Interviewer: What is the target, and where does the antibody sit on it?

Designer: It is a MORN repeat-containing protein from a Gemmatimonadota bacterium. The site spans an N-terminal helix, strands rich in aromatic side chains, and loops bearing many charges. Every structure and binding effect here comes from computation, not measurement.

Interviewer: The target sequence is: MLQELLAKWRSRNDGPYEDYHDNGELWMKGSYSDGKEDGPFESFFKNGQPEWVCSFAKGELNGPFESYHEDGQLESKGSYSHGKKCGEWTEGTETVRYPSCPPARD

The starting antibody Fv is: VH: QVQLQESGPGLVAPSQSLSITCTVSGFLLKFSEINWVRQPPGKGLEWLGMIFARGITVYNSALKSRLSISKDNSKSQVFLKMNSLHTDDTARYYCARLVGFQLDYWGQGTTVTVSS VL: DIVLTQSPASLSASVGETVTITCRASGNINDELAWYQQKQGKSPQLLVYYADRLEDGVPSRFSGSGSGTQYSLKINSLQPDDFGSYYCQHLDDSLTFGGGTKLEIK

Numbering is sequential along each chain, with no antibody scheme. Antibody residues are labelled heavy or light, and the rest are the target's. What does heavy L28Q, in CDR-H1, do?

Designer: It is predicted to diminish binding. The leucine rests against W52 and L61, while the glutamine cannot be placed with confidence. A polar amide probably suits this hydrophobic patch poorly, and the starting antibody remains the working design.

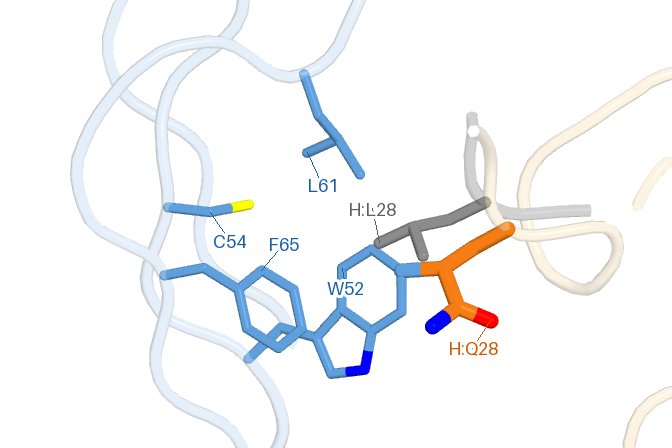
Heavy L28Q is shown with the old side chain in gray, the new one in orange, and target W52, C54, L61 and F65 in blue. Each close-up shows one of several predicted models, with close polar atoms joined by dashes; the text counts only contacts that most of the models share.

Interviewer: How about heavy F101D, in CDR-H3?

Designer: Predicted affinity is about the same. The ring's packing against R10 gives way to a salt bridge with that arginine, and heavy F52 loses contact with W9. Arginine offers both a packing surface and a charge, so the trade may be roughly even. The phenylalanine stays.

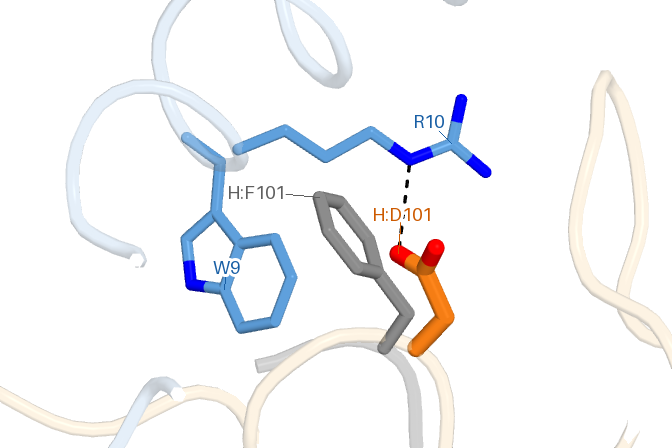
Heavy F101D is shown with target W9 and R10.

Interviewer: What happens with heavy F31H in CDR-H1 and light L91D in CDR-L3 together?

Designer: Computed binding goes down. Heavy F31 lies against M28 and S43, light L91 has no consistent target contact, and neither replacement has a reliable modelled position. Both mutations make a hydrophobic residue more polar, but their effects cannot be separated.

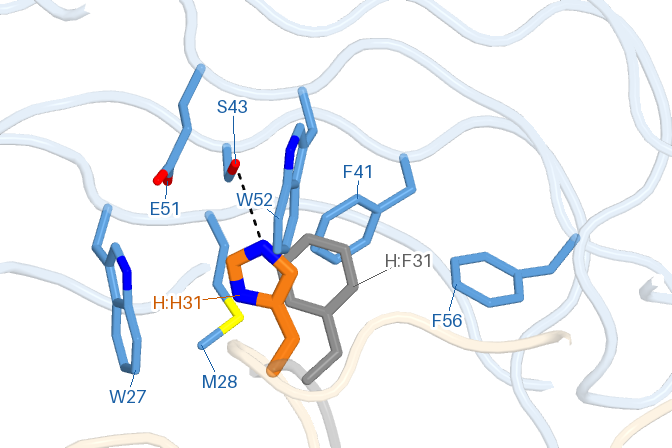
Heavy F31H appears among target residues including M28, F41, S43 and F56.

Interviewer: And heavy G100R, in CDR-H3?

Designer: That is predicted to boost binding. The glycine only grazes W9 and G35, whereas the arginine lies along D34 and G35 and hydrogen-bonds to the D34 backbone. Reaching this loop apparently outweighs bringing a positive charge near K36. This mutant becomes the working design.

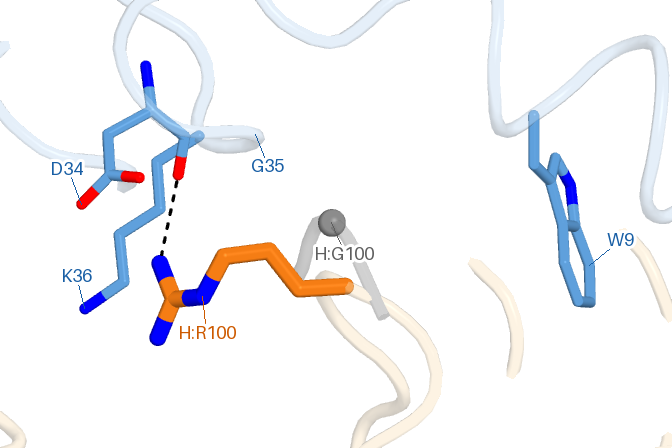
Heavy G100R is drawn with target W9, D34, G35 and K36.

Interviewer: What about heavy F101H plus light E32N, in CDR-L1?

Designer: Computed binding holds roughly steady. Histidine keeps the packing against W9 and R10 that phenylalanine has in the working design, plausibly because both are flat rings. The asparagine gives up light E32's salt bridge to R10, with no evident net cost to the pair. Neither is kept.

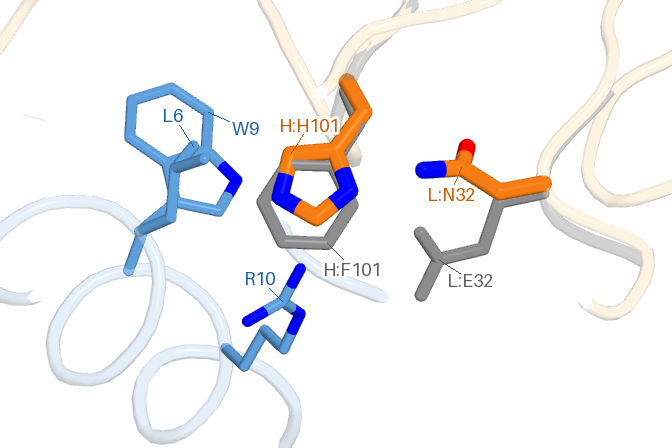
Heavy F101H and light E32N are shown with target L6, W9 and R10.

Interviewer: How does heavy S32T in CDR-H1 fare with heavy I56E in CDR-H2?

Designer: Predicted affinity rises sharply, and both mutations enter the working design. The contacts do not explain why. Threonine brushes E37 just as serine does, and glutamate rests on L5 just as isoleucine does. Heavy R100 even loses its packing on G35, and heavy D104 a salt bridge to K36. Neither mutation can take the credit alone.

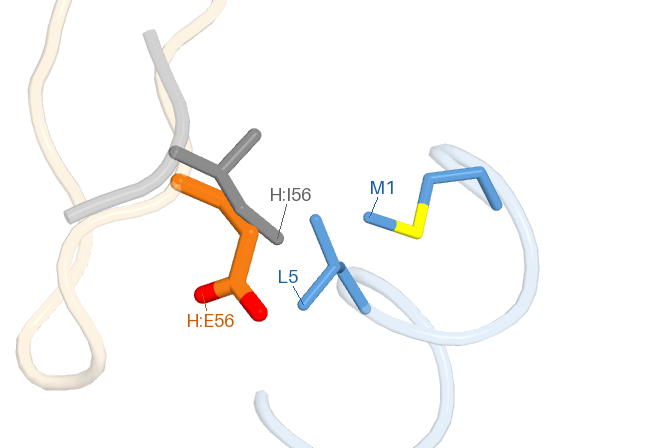
Heavy I56E appears with target M1 and L5.

Interviewer: What comes of heavy L28V together with heavy D104S, in CDR-H3?

Designer: The pair is predicted to destabilize the complex. Heavy L28 now touches W52, F56, L61 and F65, and the shorter valine misses F65. Serine drops the aspartate's marginal contact with K36. Some new contacts form elsewhere, but heavy V2 loses its packing on E60, and heavy K30 on W52. An underfilled hydrophobic patch is one plausible cause.

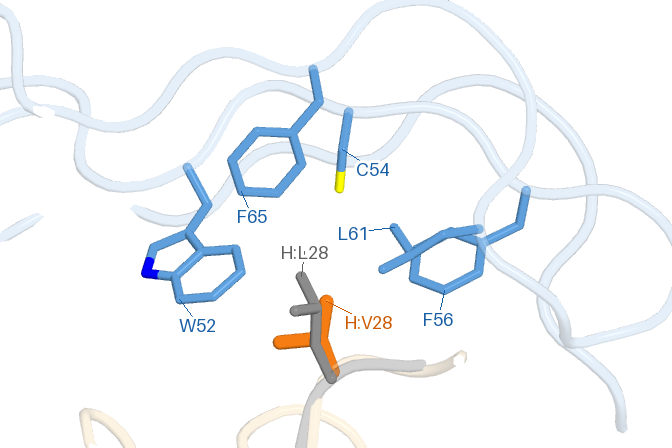
Heavy L28V is drawn with target W52, C54, F56, L61 and F65.

Interviewer: And heavy R54S, in CDR-H2?

Designer: This mutant is predicted to bind worse. The arginine forms a salt bridge with D19, hydrogen-bonds to the Y20 backbone and leans on W27. Serine, short and uncharged, does none of that, which likely explains the decline. Heavy R100 also loses its hydrogen bond and salt bridge to D34.

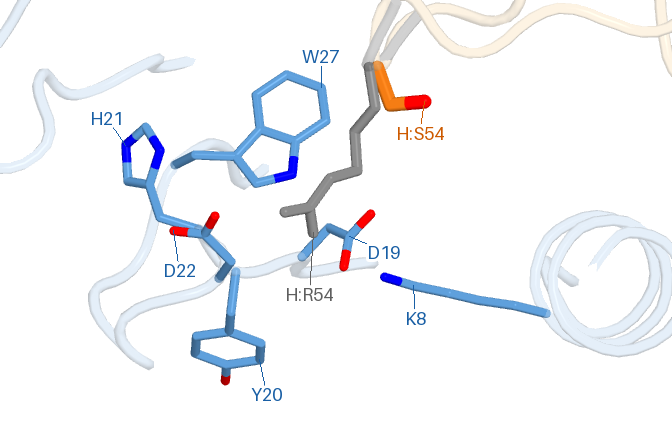
Heavy R54S is shown among target residues including D19, Y20, D22 and W27.

Interviewer: What do heavy F31M and heavy E33W, both in CDR-H1, do together?

Designer: Computed binding drops steeply. Methionine keeps the phenylalanine's contacts with M28, F41 and F56, and exchanges S43 for E37 and W52. Tryptophan packs against L6 and W9 but forfeits the glutamate's hydrogen bond to W9 and salt bridge to R12. Heavy F52 and heavy L98 also come off W9. Bulk may be a poor substitute for those polar bonds, though the methionine could share the blame.

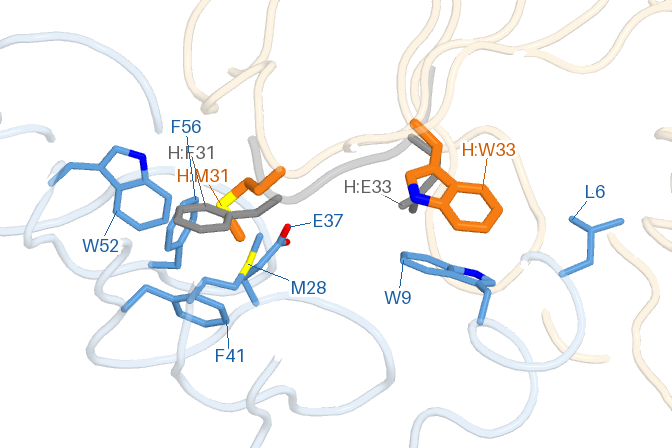
Heavy F31M and heavy E33W appear with target residues including L6, W9, M28, F41 and F56.

Interviewer: How about heavy A53K, in CDR-H2, with heavy F101A?

Designer: Predicted affinity falls. Heavy A53 only skims R12 and W27, while lysine packs against W27 and M28 but puts its positive charge near R12. Alanine at heavy 101 keeps W9 and loses R10. Repulsion, lost packing or both could be responsible.

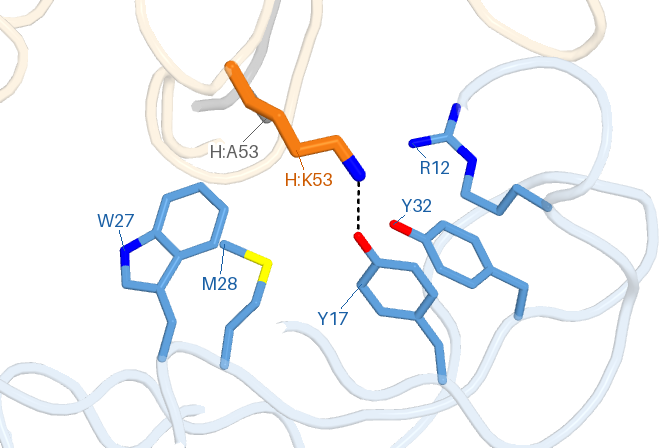
Heavy A53K is drawn with target R12, Y17, W27, M28 and Y32.

Interviewer: What is the result of heavy R100Q with light N30D, in CDR-L1?

Designer: They are predicted to diminish binding. In the working design, the arginine holds D34 through packing, a backbone hydrogen bond and a salt bridge. Glutamine instead hydrogen-bonds to N13 and rests on G35. Light position 30 has no stable target contact either way, so releasing D34 seems the likelier cause.

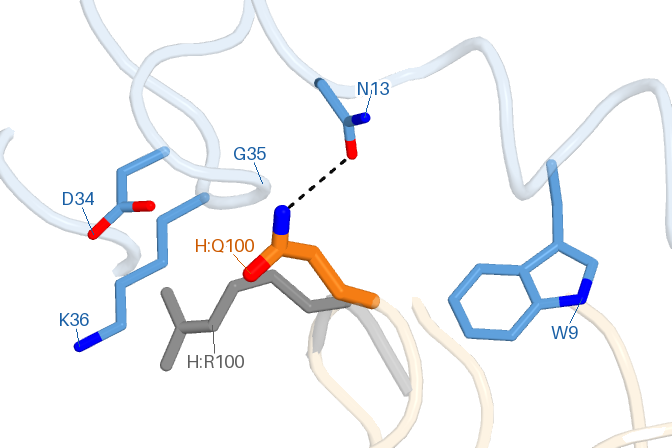
Heavy R100Q is shown with target W9, N13, D34, G35 and K36.

Interviewer: And heavy F31N combined with heavy E33L?

Designer: That mutant is predicted to bind far worse. Asparagine retains M28 but loses F41, S43 and F56. Leucine still lies against W9, yet its side chain can neither hydrogen-bond to it nor pair with R12. The chemistry looks mismatched at both places, with a small polar group facing aromatic rings and a hydrocarbon facing polar partners, but each one's share is unknown.

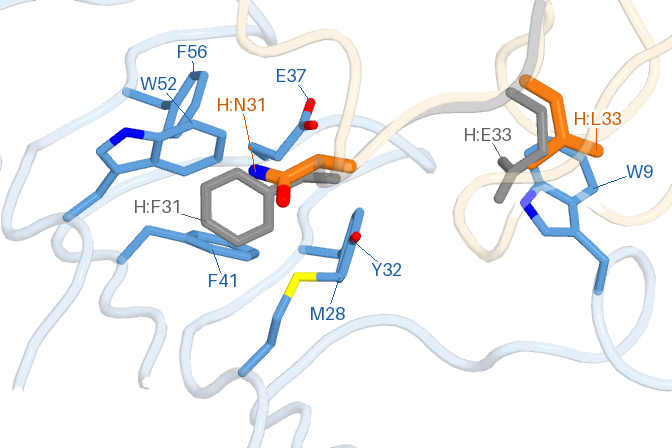
Heavy F31N and heavy E33L appear among target residues including W9, M28, F41 and F56.

Interviewer: What does light D93H, in CDR-L3, do?

Designer: It leaves predicted affinity essentially unchanged. Aspartate has only glancing contact with L2 and L6, and histidine with L6, while heavy V58 slips off L2. The position seems too peripheral to matter much, and the mutation is not kept.

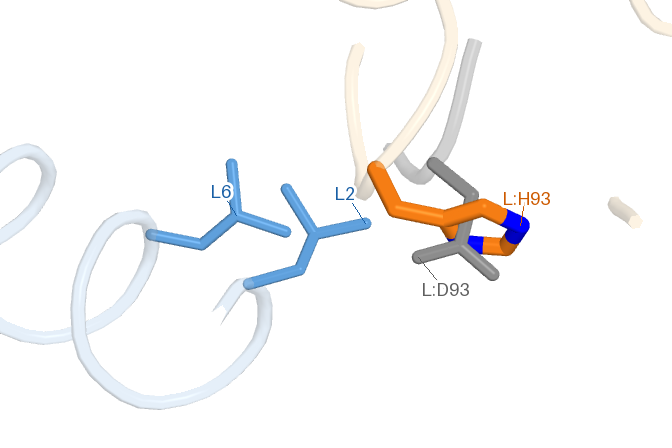
Light D93H is drawn with target L2 and L6.

Interviewer: And next door, light D92E?

Designer: The mutant is predicted to bind about as well. Both acids just brush L6 and R10, so the extra length finds no new partner. Heavy L28 loses F65 here, which suggests that this contact alone is not decisive. The working design stays as it is.

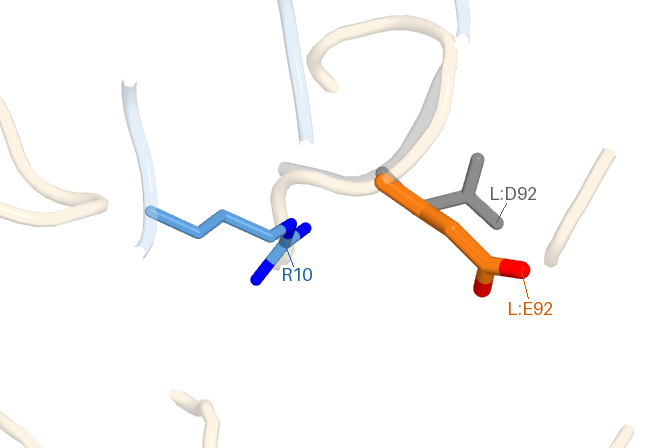
Light D92E is shown with target R10.

Interviewer: How does heavy D104Y fare?

Designer: Computed binding stays about level. Tyrosine turns a faint contact with K36 into packing and a hydrogen bond, and gains elsewhere include a salt bridge from heavy R97 to E37. However, heavy V2 and heavy V58 lose packing on E60 and L2, respectively, and light Y49 loses its hydrogen bond to D34. These shifts may cancel, and the aspartate remains.

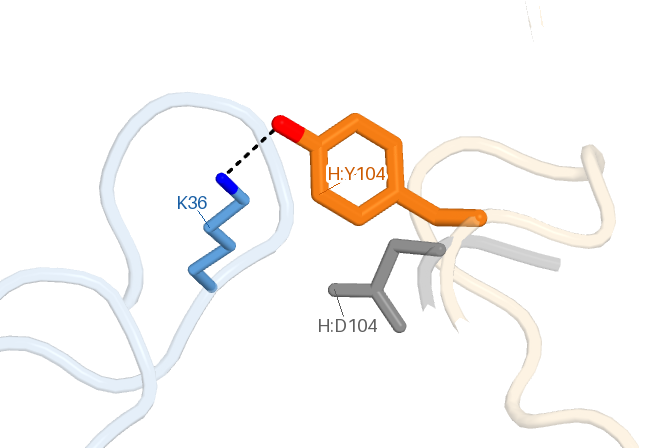
Heavy D104Y appears with target K36.

Interviewer: What about heavy F27Q, in CDR-H1?

Designer: It is predicted to destabilize the complex. Phenylalanine only skirts F56, G59 and L61, whereas glutamine packs against F56 and hydrogen-bonds to E37 and the G59 backbone, so the contacts do not account for the result. Perhaps the ring supports the shape of its own loop.

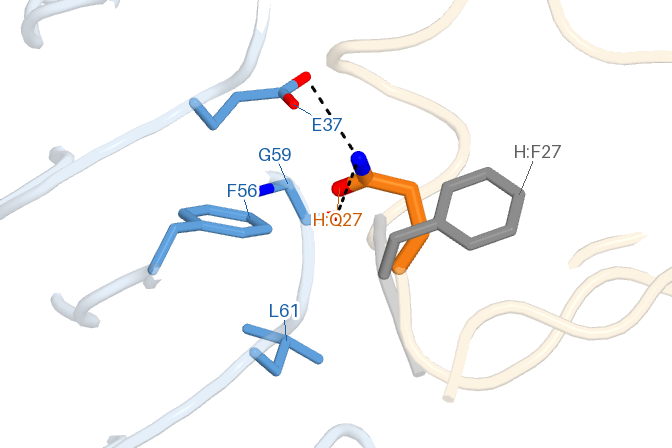
Heavy F27Q is drawn with target E37, F56, G59 and L61.

Interviewer: What happens when heavy R100Q is paired with light D31G, in CDR-L1?

Designer: Predicted affinity falls. Glutamine hydrogen-bonds to N13 and lies against D34 and G35, but lacks the arginine's salt bridge and backbone hydrogen bond to D34. Neither residue at light 31 steadily engages the target. The decline in both glutamine mutants points to the arginine's polar bonds, although each carries a second mutation.

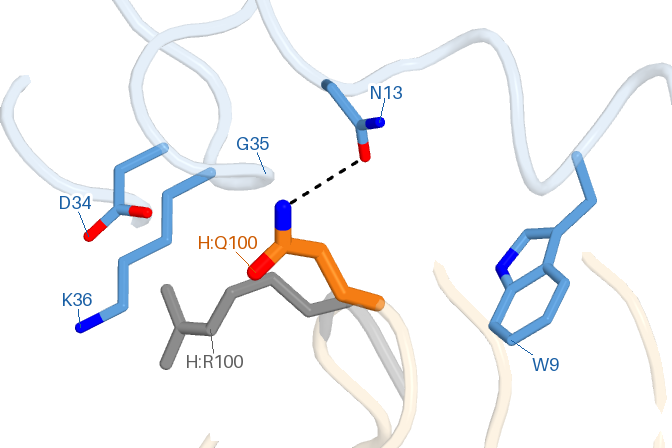
Heavy R100Q appears with target W9, N13, D34, G35 and K36.

Interviewer: Which design comes out best overall?

Designer: The one carrying heavy G100R, heavy S32T and heavy I56E, with the light chain unchanged. It is predicted to bind far better than the starting antibody, and its interface is modelled with confidence.

Its sequence is: VH: QVQLQESGPGLVAPSQSLSITCTVSGFLLKFTEINWVRQPPGKGLEWLGMIFARGETVYNSALKSRLSISKDNSKSQVFLKMNSLHTDDTARYYCARLVRFQLDYWGQGTTVTVSS VL: DIVLTQSPASLSASVGETVTITCRASGNINDELAWYQQKQGKSPQLLVYYADRLEDGVPSRFSGSGSGTQYSLKINSLQPDDFGSYYCQHLDDSLTFGGGTKLEIK

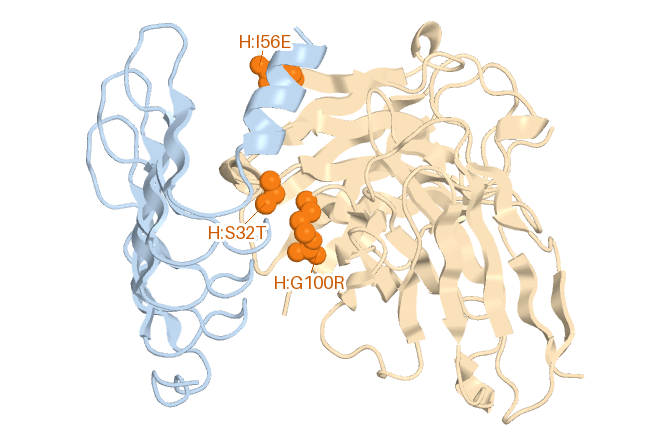
The whole final complex is shown with the target in pale blue, the antibody in pale orange, and the side chains that differ from the start as orange spheres.

Interviewer: So what does this target want from a binder?

Designer: The predictions favor an interface carried mainly by the heavy chain. Against the strands, they favor sizeable hydrophobic residues: leucine at heavy 28 for the patch around W52 and L61, and probably phenylalanine at heavy 31 for M28, F41 and F56. They favor arginines at heavy 54 and heavy 100, which pair with D19 and D34 while bonding to the target backbone. At the helix, glutamate at heavy 33 appears to suit W9 and R12. The evidence for heavy 31 and heavy 33 comes only from double mutants, and threonine at heavy 32 with glutamate at heavy 56 is likewise favored only as a pair.

There is some latitude at light 92, light 93, heavy 101 and heavy 104. The predictions argue against polar residues in the hydrophobic patch, replacing either arginine with a neutral polar residue, glutamine in place of the ring at heavy 27, and possibly hydrophobic residues at heavy 33 or a positive charge beside R12.